Substitutions in a minibinder against an ArsR/SmtB family transcription factor

The target is an ArsR/SmtB family transcription factor from Bacillaceae.

Target sequence: MIEMNKQEQLNVIKKDFIDSQKVLLAIGDETRQAILLVLMETECQTGLRVGEITKQTHLSRPAVSHHLRILREAGIILMRKEGTKNLLHLKRSIMLNIHFYL

Starting binder sequence: SMSAAEKRRQAEEDLAEFSKLANEVDALEKQFKAAMKKADGSPGAKKEAKRLDKIIREKLIQMYALLADPNFRNYVMELQANKAFQ

Co-folded model of the target and the binder:
């Protein structure tokens, strides 16, 4: 079928590295870890609104919104719209390609 | 405090545990998708999907707990940099 040439394969590896760095950097912040713990206790189908995360973390709404954007850009959390509600939830996978090191 | 050699050994153990959990999550996610395909017509499939979601989240919690350790994160970053640039 379709096979990638060597340059295309190298570009995929470099993109995987950049994407993995985003995940590792996003997780390295204690405030984002606290937010993530809150989301981990909620079913992905349910999700939470920003205001609910603010209440449970005791953080300001601007700080929570800033950190949620970073977590979303790293692909750690997703946002789903239900009517007028924006619901945030944990992605059911981690975008780290570390299987090949074992 | 841990020596450099002890930190590396701990990170290697953490990588093995992280990889085990990742494989389990991958397998469970496939079962979750299969259950979700049937959920509209089957209350049993809907309940199975909820059960699988909880187990997956519990394993993701463990994986993120490993990543909360800066020693482990630094080790993973080092391995990925070596792969990309060497």
């Amino acid at each position: 079928m379709i096979e990638m040439n060597k340059q295309e394969q190298l570009n995929v590896i470099k993109k995987d590295f950049i994407d993995s760095q985003k995940v590792l950097l996003a997780i390295g912040d204690e405030t984002r870890q606290a937010i993530l713990l809150v989301l981990m206790e909620t079913e992905c189908q349910t999700g939470l609104r920003v205001g609910e995360i603010t209440k449970q973390t005791h953080l300001s709404r601007p700080a929570v919104s800033h950190h949620l954007r970073i977590l979303r850009e790293a692909g750690i959390i997703l946002m789903r719209k239900e009517g007028t509600k924006n619901l945030l939830h944990l992605k059911r996978s981690i975008m780290l390609n570390i299987h090949f090191y074992l | 405090s841990m020596s450099a050699a002890e930190k590396r050994r701990q990170a290697e153990e953490d990588l093995a545990e992280f990889s085990k959990l990742a494989n389990e999550v991958d397998a469970l996610e496939k079962q979750f998708k299969a259950a979700m395909k049937k959920a509209d017509g089957s209350p049993g499939a809907k309940k199975e999907a909820k059960r699988l979601d909880k187990i997956i989240r519990e394993k993701l919690i463990q994986m993120y707990a490993l990543l909360a350790d800066p020693n482990f994160r630094n080790y993973v970053m080092e391995l990925q940099a070596n792969k990309a640039f060497q």

Every structure and binding effect described here is a computed prediction, and none comes from an experiment.

Q: The starting design is our first reference, the one to beat. Its R73, in helix 3, rests against target L24 and G28. Does R73K give the target a stronger partner?

A: Yes, a stronger one is predicted, and it becomes the reference. The lysine keeps only L24, while in helix 2, binder D53 and R57 gain hydrogen bonds to the target backbone at C44 and T42. The benefit may come from these distant adjustments more than from the lysine itself.

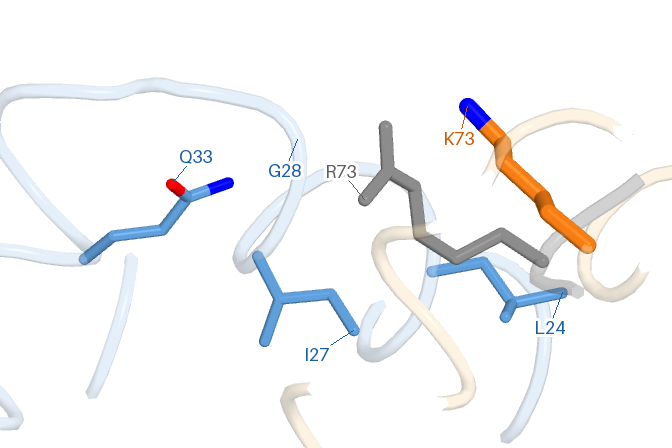
R73K, with the old side chain in gray, the new one in orange, and target L24, I27, G28 and Q33 in blue. The close-ups each come from a single predicted structure, whose polar contacts are dashed; the text follows the consensus of the predictions, so the two can differ.

Q: Binder N23, in helix 1, has no lasting contact with the target. What is the binding outcome of N23Y?

A: A large predicted reduction, so N23 stays. The tyrosine finds no steady partner either. Contacts appear elsewhere, including a salt bridge from binder E29 to target R92, but they do not explain the loss.

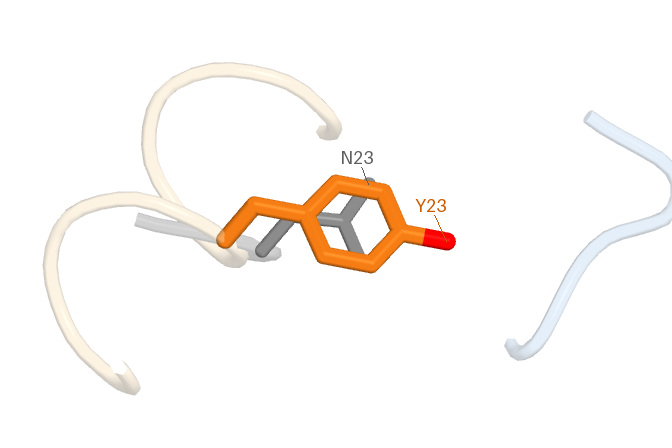
N23Y, with no target residue near enough to be drawn.

Q: L67, in the binder's helix 2, lies against target L24, I27 and L96. Does L67V make this a weaker binder?

A: Yes, much weaker in the prediction, and we keep the leucine. Valine still meets L24 and I27 but loses L96, the binder shifts, and its F18 leaves target I94 and L96. The shorter side chain probably cannot fill this hydrophobic patch.

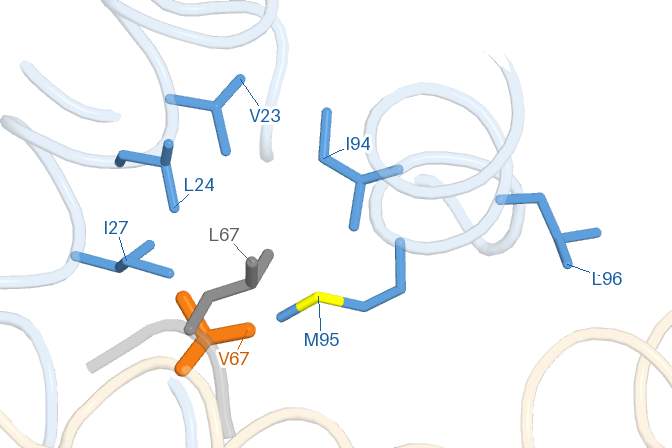
L67V among target residues including L24, I27 and L96.

Q: Binder K50, in helix 2, touches target E43. Would K50F offer the target a stronger partner than the reference?

A: No, a far weaker one is expected, and K50 remains. The phenylalanine touches target E43 and Q45, while binder M36 loses Q45. A positive side chain plausibly suits the acidic E43 better than an oily ring does.

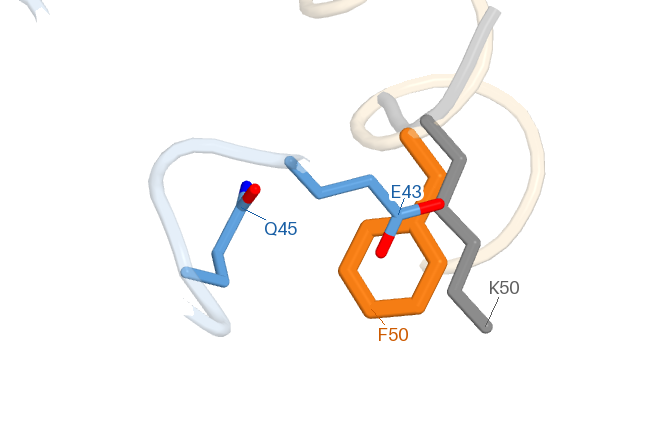
K50F beside target E43 and Q45.

Q: Binder Y64, in helix 2, contacts target I27, I76 and I94, and V76, in helix 3, just grazes target L24. What happens to binding with Y64V/V76A?

A: It is predicted to fall sharply, and neither substitution is kept. The binder can no longer be placed reliably on the target. Both changes remove hydrophobic bulk, which may leave gaps, but we cannot separate their effects.

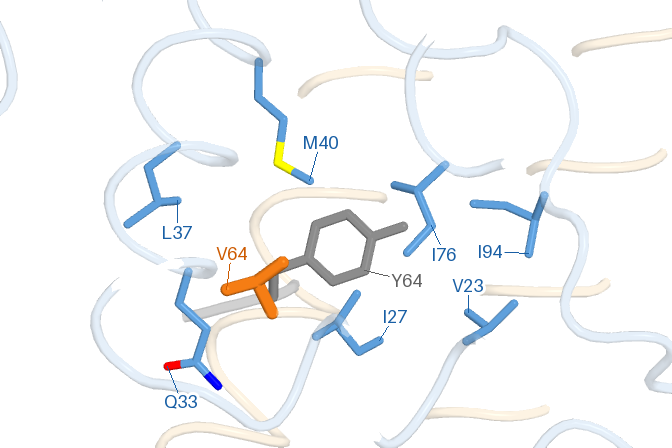
Y64V with nearby target residues including I27, M40, I76 and I94.

Q: In helix 1, binder F32 leans on target R92. Does F32E weaken binding?

A: Yes, modelled binding is weaker, so the reference holds. The glutamate forms a salt bridge with R92, but binder I56 loses that arginine and binder M36 loses target Q45. The new charge pair apparently does not repay the lost packing.

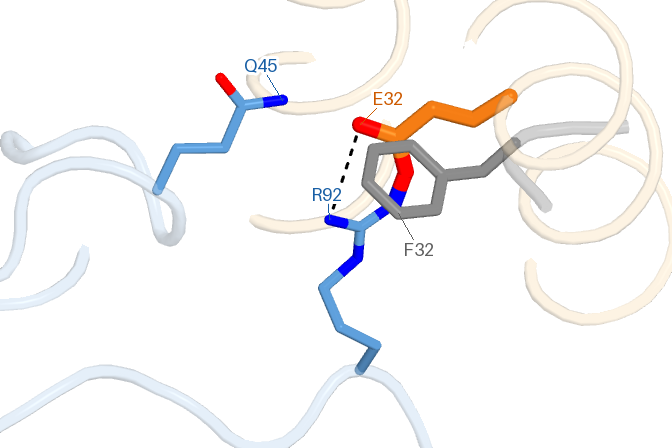
F32E next to target Q45 and R92.

Q: Binder S19, in helix 1, has no steady partner, while L60, in helix 2, sits against target R92 and S93. Does S19I/L60Y make a stronger partner for the target?

A: No, the prediction is a much weaker one, and both are dropped. No dependable bound arrangement emerges. Tyrosine may be too large for the leucine's place, although S19I could also contribute.

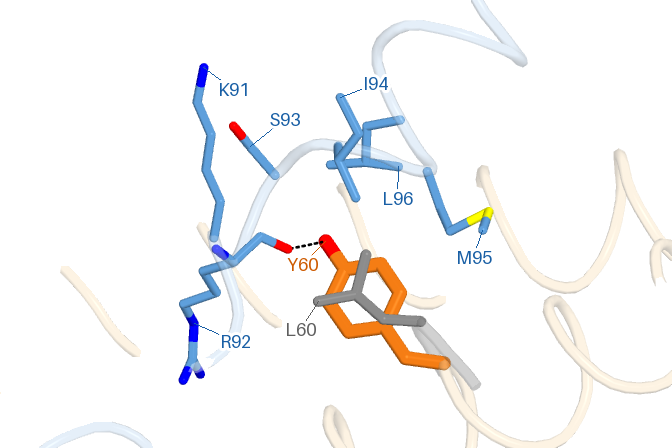
L60Y along the target stretch from K91 to L96.

Q: Binder R57, in helix 2, hydrogen-bonds to the backbone of target M40 and T42 and also touches C44 and L90. What does R57F do to binding?

A: It brings a large computed reduction, and R57 stays. The binder's position becomes uncertain. Phenylalanine has no side-chain hydrogen-bond donor, so it may give up the arginine's hold on this target loop without supplying another.

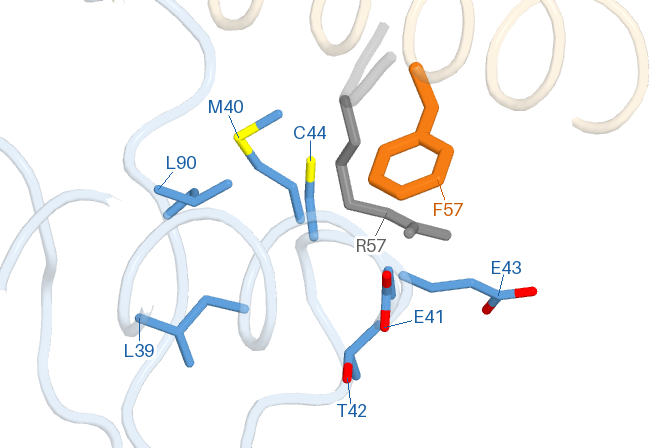
R57F by target residues L39 through C44 and L90.

Q: That same R57 still holds the backbone of target M40 and T42, and binder K73 touches target L24. Does R57W/K73R leave us with a weaker binder?

A: No, a stronger one is predicted, and this is the new reference. The tryptophan hydrogen-bonds to target Q45 and lies against L90 and R92, while the restored R73 regains target G28. The binder shifts, bringing its F18 and A22 onto target H99. Unlike phenylalanine, tryptophan has a ring NH to donate, which may explain their different fates, though those variants also differ at position 73. Only R57W now separates the reference from the start.

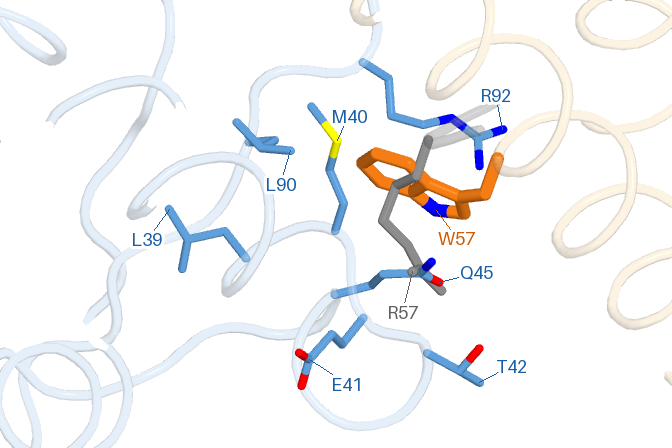
R57W with target residues including M40, Q45, L90 and R92.

Q: Binder E29, in helix 1, now forms a salt bridge with target R92, and R73 meets target L24 and G28. Can E29R/R73Q give the target a stronger partner?

A: No, a far weaker one by the prediction, so we discard the pair. There is no trustworthy placement to inspect. An arginine facing R92 would replace attraction with repulsion, a likely cost, but the share due to R73Q is unknown.

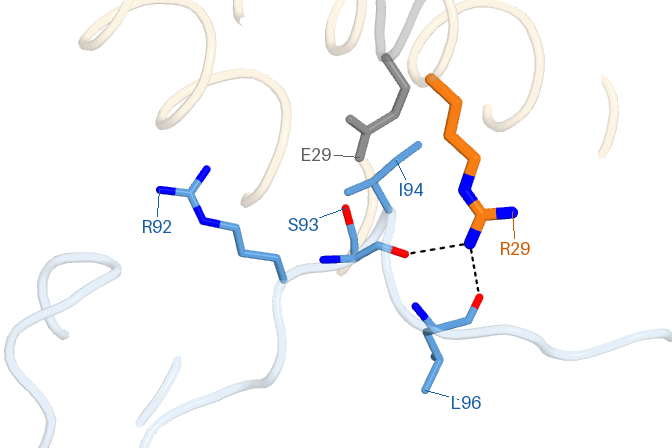
E29R near target R92, S93, I94 and L96.

Q: With E29 still paired to target R92, binder L67 contacts target L24, I27 and M95. What is the outcome for binding of E29D/L67A?

A: A steep predicted drop, and the reference is unchanged. Aspartate preserves the salt bridge, whereas alanine only brushes I27. Lost hydrophobic contact at 67 is the likelier cause, in line with L67V, although this step does not isolate it.

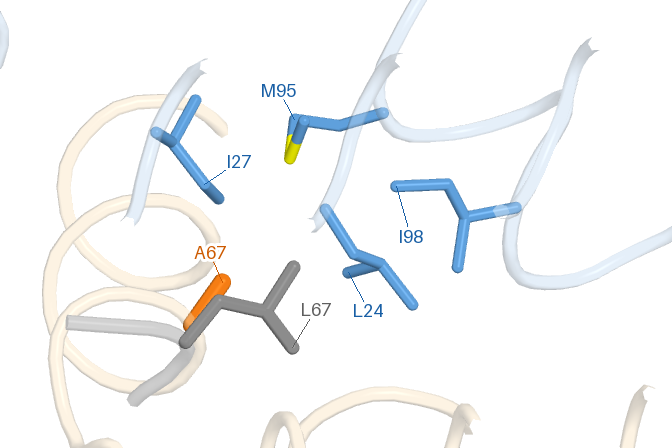
L67A facing target L24, I27, M95 and I98.

Q: Return to binder E29, on target R92, and binder R73, on target L24 and G28. Is the binder weaker with E29F/R73M?

A: Yes, it is expected to be much weaker, and neither change goes forward. The model settles on no reliable complex. Phenylalanine cannot make the salt bridge and methionine lacks the arginine's charge, so either substitution, or both, could be responsible.

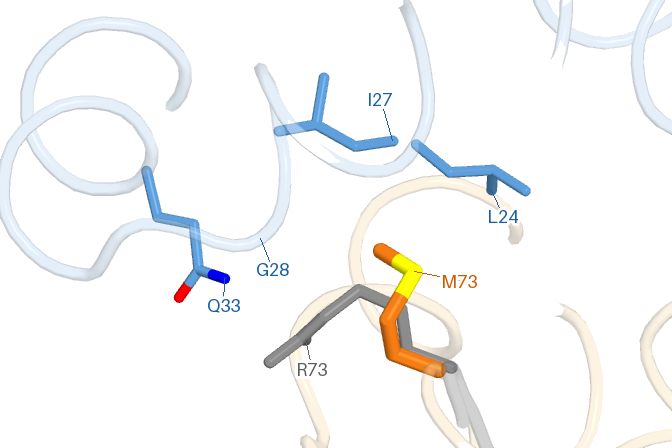
R73M alongside target L24, I27, G28 and Q33.

Q: Binder W57 hydrogen-bonds to target Q45 and touches L90 and R92, while binder Y64 lies on target L36, M40, I94 and M95. Does W57R/Y64L give the target a stronger partner than the reference?

A: Yes, predicted binding is stronger, and both changes enter the new reference. The arginine returns to target M40, T42 and E43 and hydrogen-bonds to the backbone of E41. The leucine nestles against target L36, L37 and M40. Compact and wholly nonpolar, it probably fits this face of the target helix better than tyrosine does.

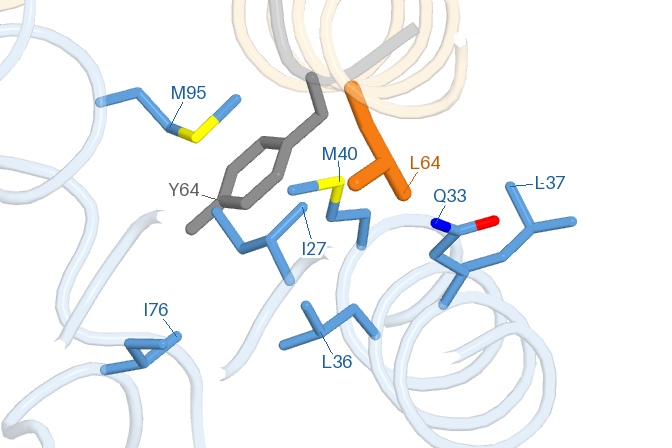
Y64L amid target residues including L36, L37, M40 and M95.

Q: Binder L64 now sits on target L36, L37 and M40. How does binding respond to L64Q?

A: With a large predicted reduction, so leucine is retained. The variant has no convincing position on the target. Glutamine is close to leucine in size, which suggests that the trouble is burying a polar amide among nonpolar side chains.

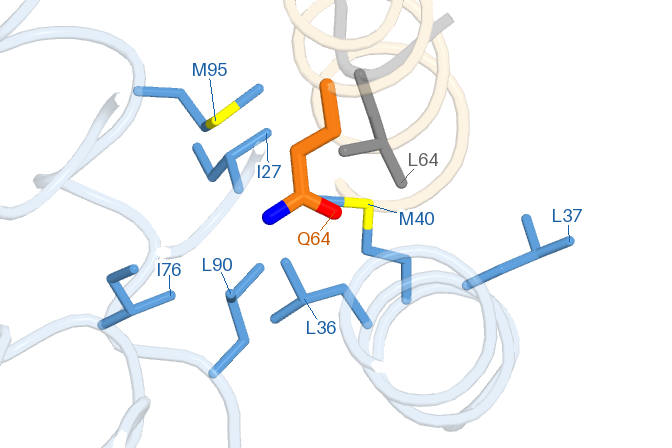
L64Q, laid onto the earlier design's pose, with target residues including L36, L37 and M40.

Q: Binder M63, in helix 2, touches target M95. Does M63W make the binder weaker?

A: Yes, weaker as computed, and M63 stays. Tryptophan keeps M95 and also reaches target I27, M40, I94 and I98, but binder L67 loses M95 and the contacts of helix 1 rearrange. The large ring may win its contacts at its neighbours' expense.

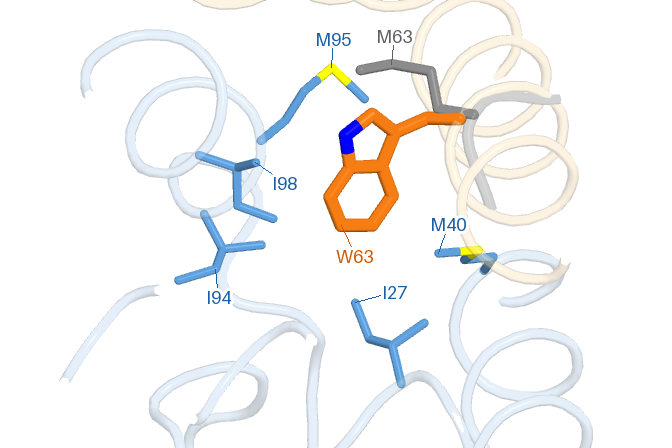
M63W surrounded by target I27, M40, I94, M95 and I98.

Q: Binder E29 pairs with target R92, and binder L67 meets target I27 and M95. Would the target find a stronger partner in E29G/L67I?

A: No, a much weaker one is predicted, and the reference stands. Glycine loses the salt bridge, and isoleucine keeps only I27. Either loss could matter, and glycine may also loosen helix 1.

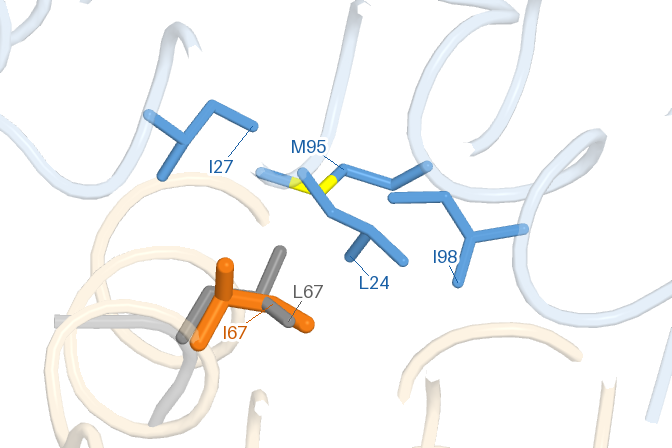
L67I opposite target L24, I27, M95 and I98.

Q: Binder Q80, in helix 3, touches target S20 and Y101 and hydrogen-bonds to Q21. What is the binding outcome of Q80M?

A: No meaningful shift is predicted, so Q80 remains. Methionine gives up the bond to Q21 but adds contact with target F17, L24 and I98, and its backbone hydrogen-bonds to Y101. The gains and losses seem to cancel.

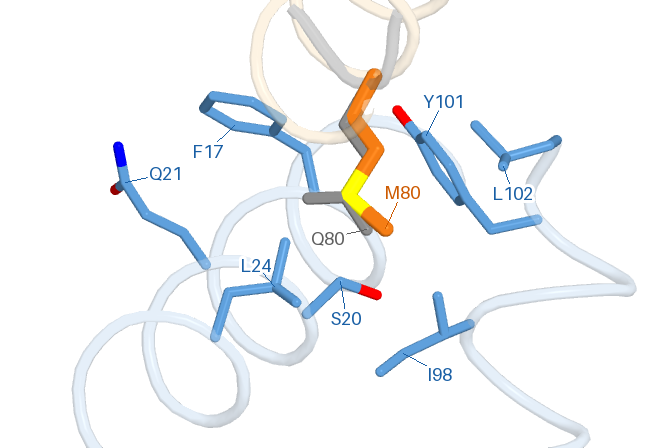
Q80M with target residues including F17, S20, Q21, L24 and Y101.

The best design overall is the one produced by W57R/Y64L: SMSAAEKRRQAEEDLAEFSKLANEVDALEKQFKAAMKKADGSPGAKKEAKRLDKIIREKLIQMLALLADPNFRNYVMELQANKAFQ

Because positions 57 and 73 have both returned to arginine, it differs from the start only by Y64L. That substitution alone therefore accounts for its far better predicted binding, and the interface is modelled with confidence.

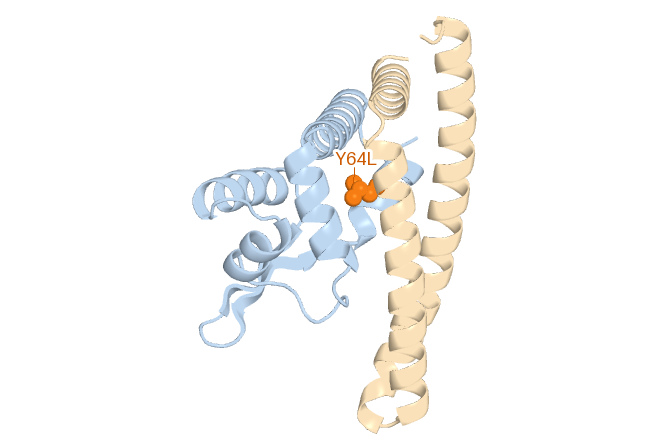
The whole final complex, with the target in pale blue, the binder in pale orange and the side chain changed by Y64L as orange spheres.

What, then, does this target want from a binder? The predictions favor a well-fitted hydrophobic centre on helix 2: leucine at 64 against target L36, L37 and M40, leucine at 67 against target I27 and M95, and methionine at 63, with binder L60 and I61 alongside. Helix 3 covers target F17, L24 and Y101, and its position 80 accepts glutamine or methionine.

Around that centre, they favor acidic side chains at binder 29 and 53 facing target R92, although the steps never vary 53 and change 29 only in pairs. Position 57 appears to need a hydrogen-bond donor, either arginine or, with Y64 present, tryptophan. Every reference carries arginine or lysine at 73.

The predictions discourage a polar amide at 64, a shorter side chain at 67, glutamate at 32, and the aromatic rings tried at 23, 50 and 63. They reward side chains that suit the shape and polarity of their site over those that simply touch more of the target.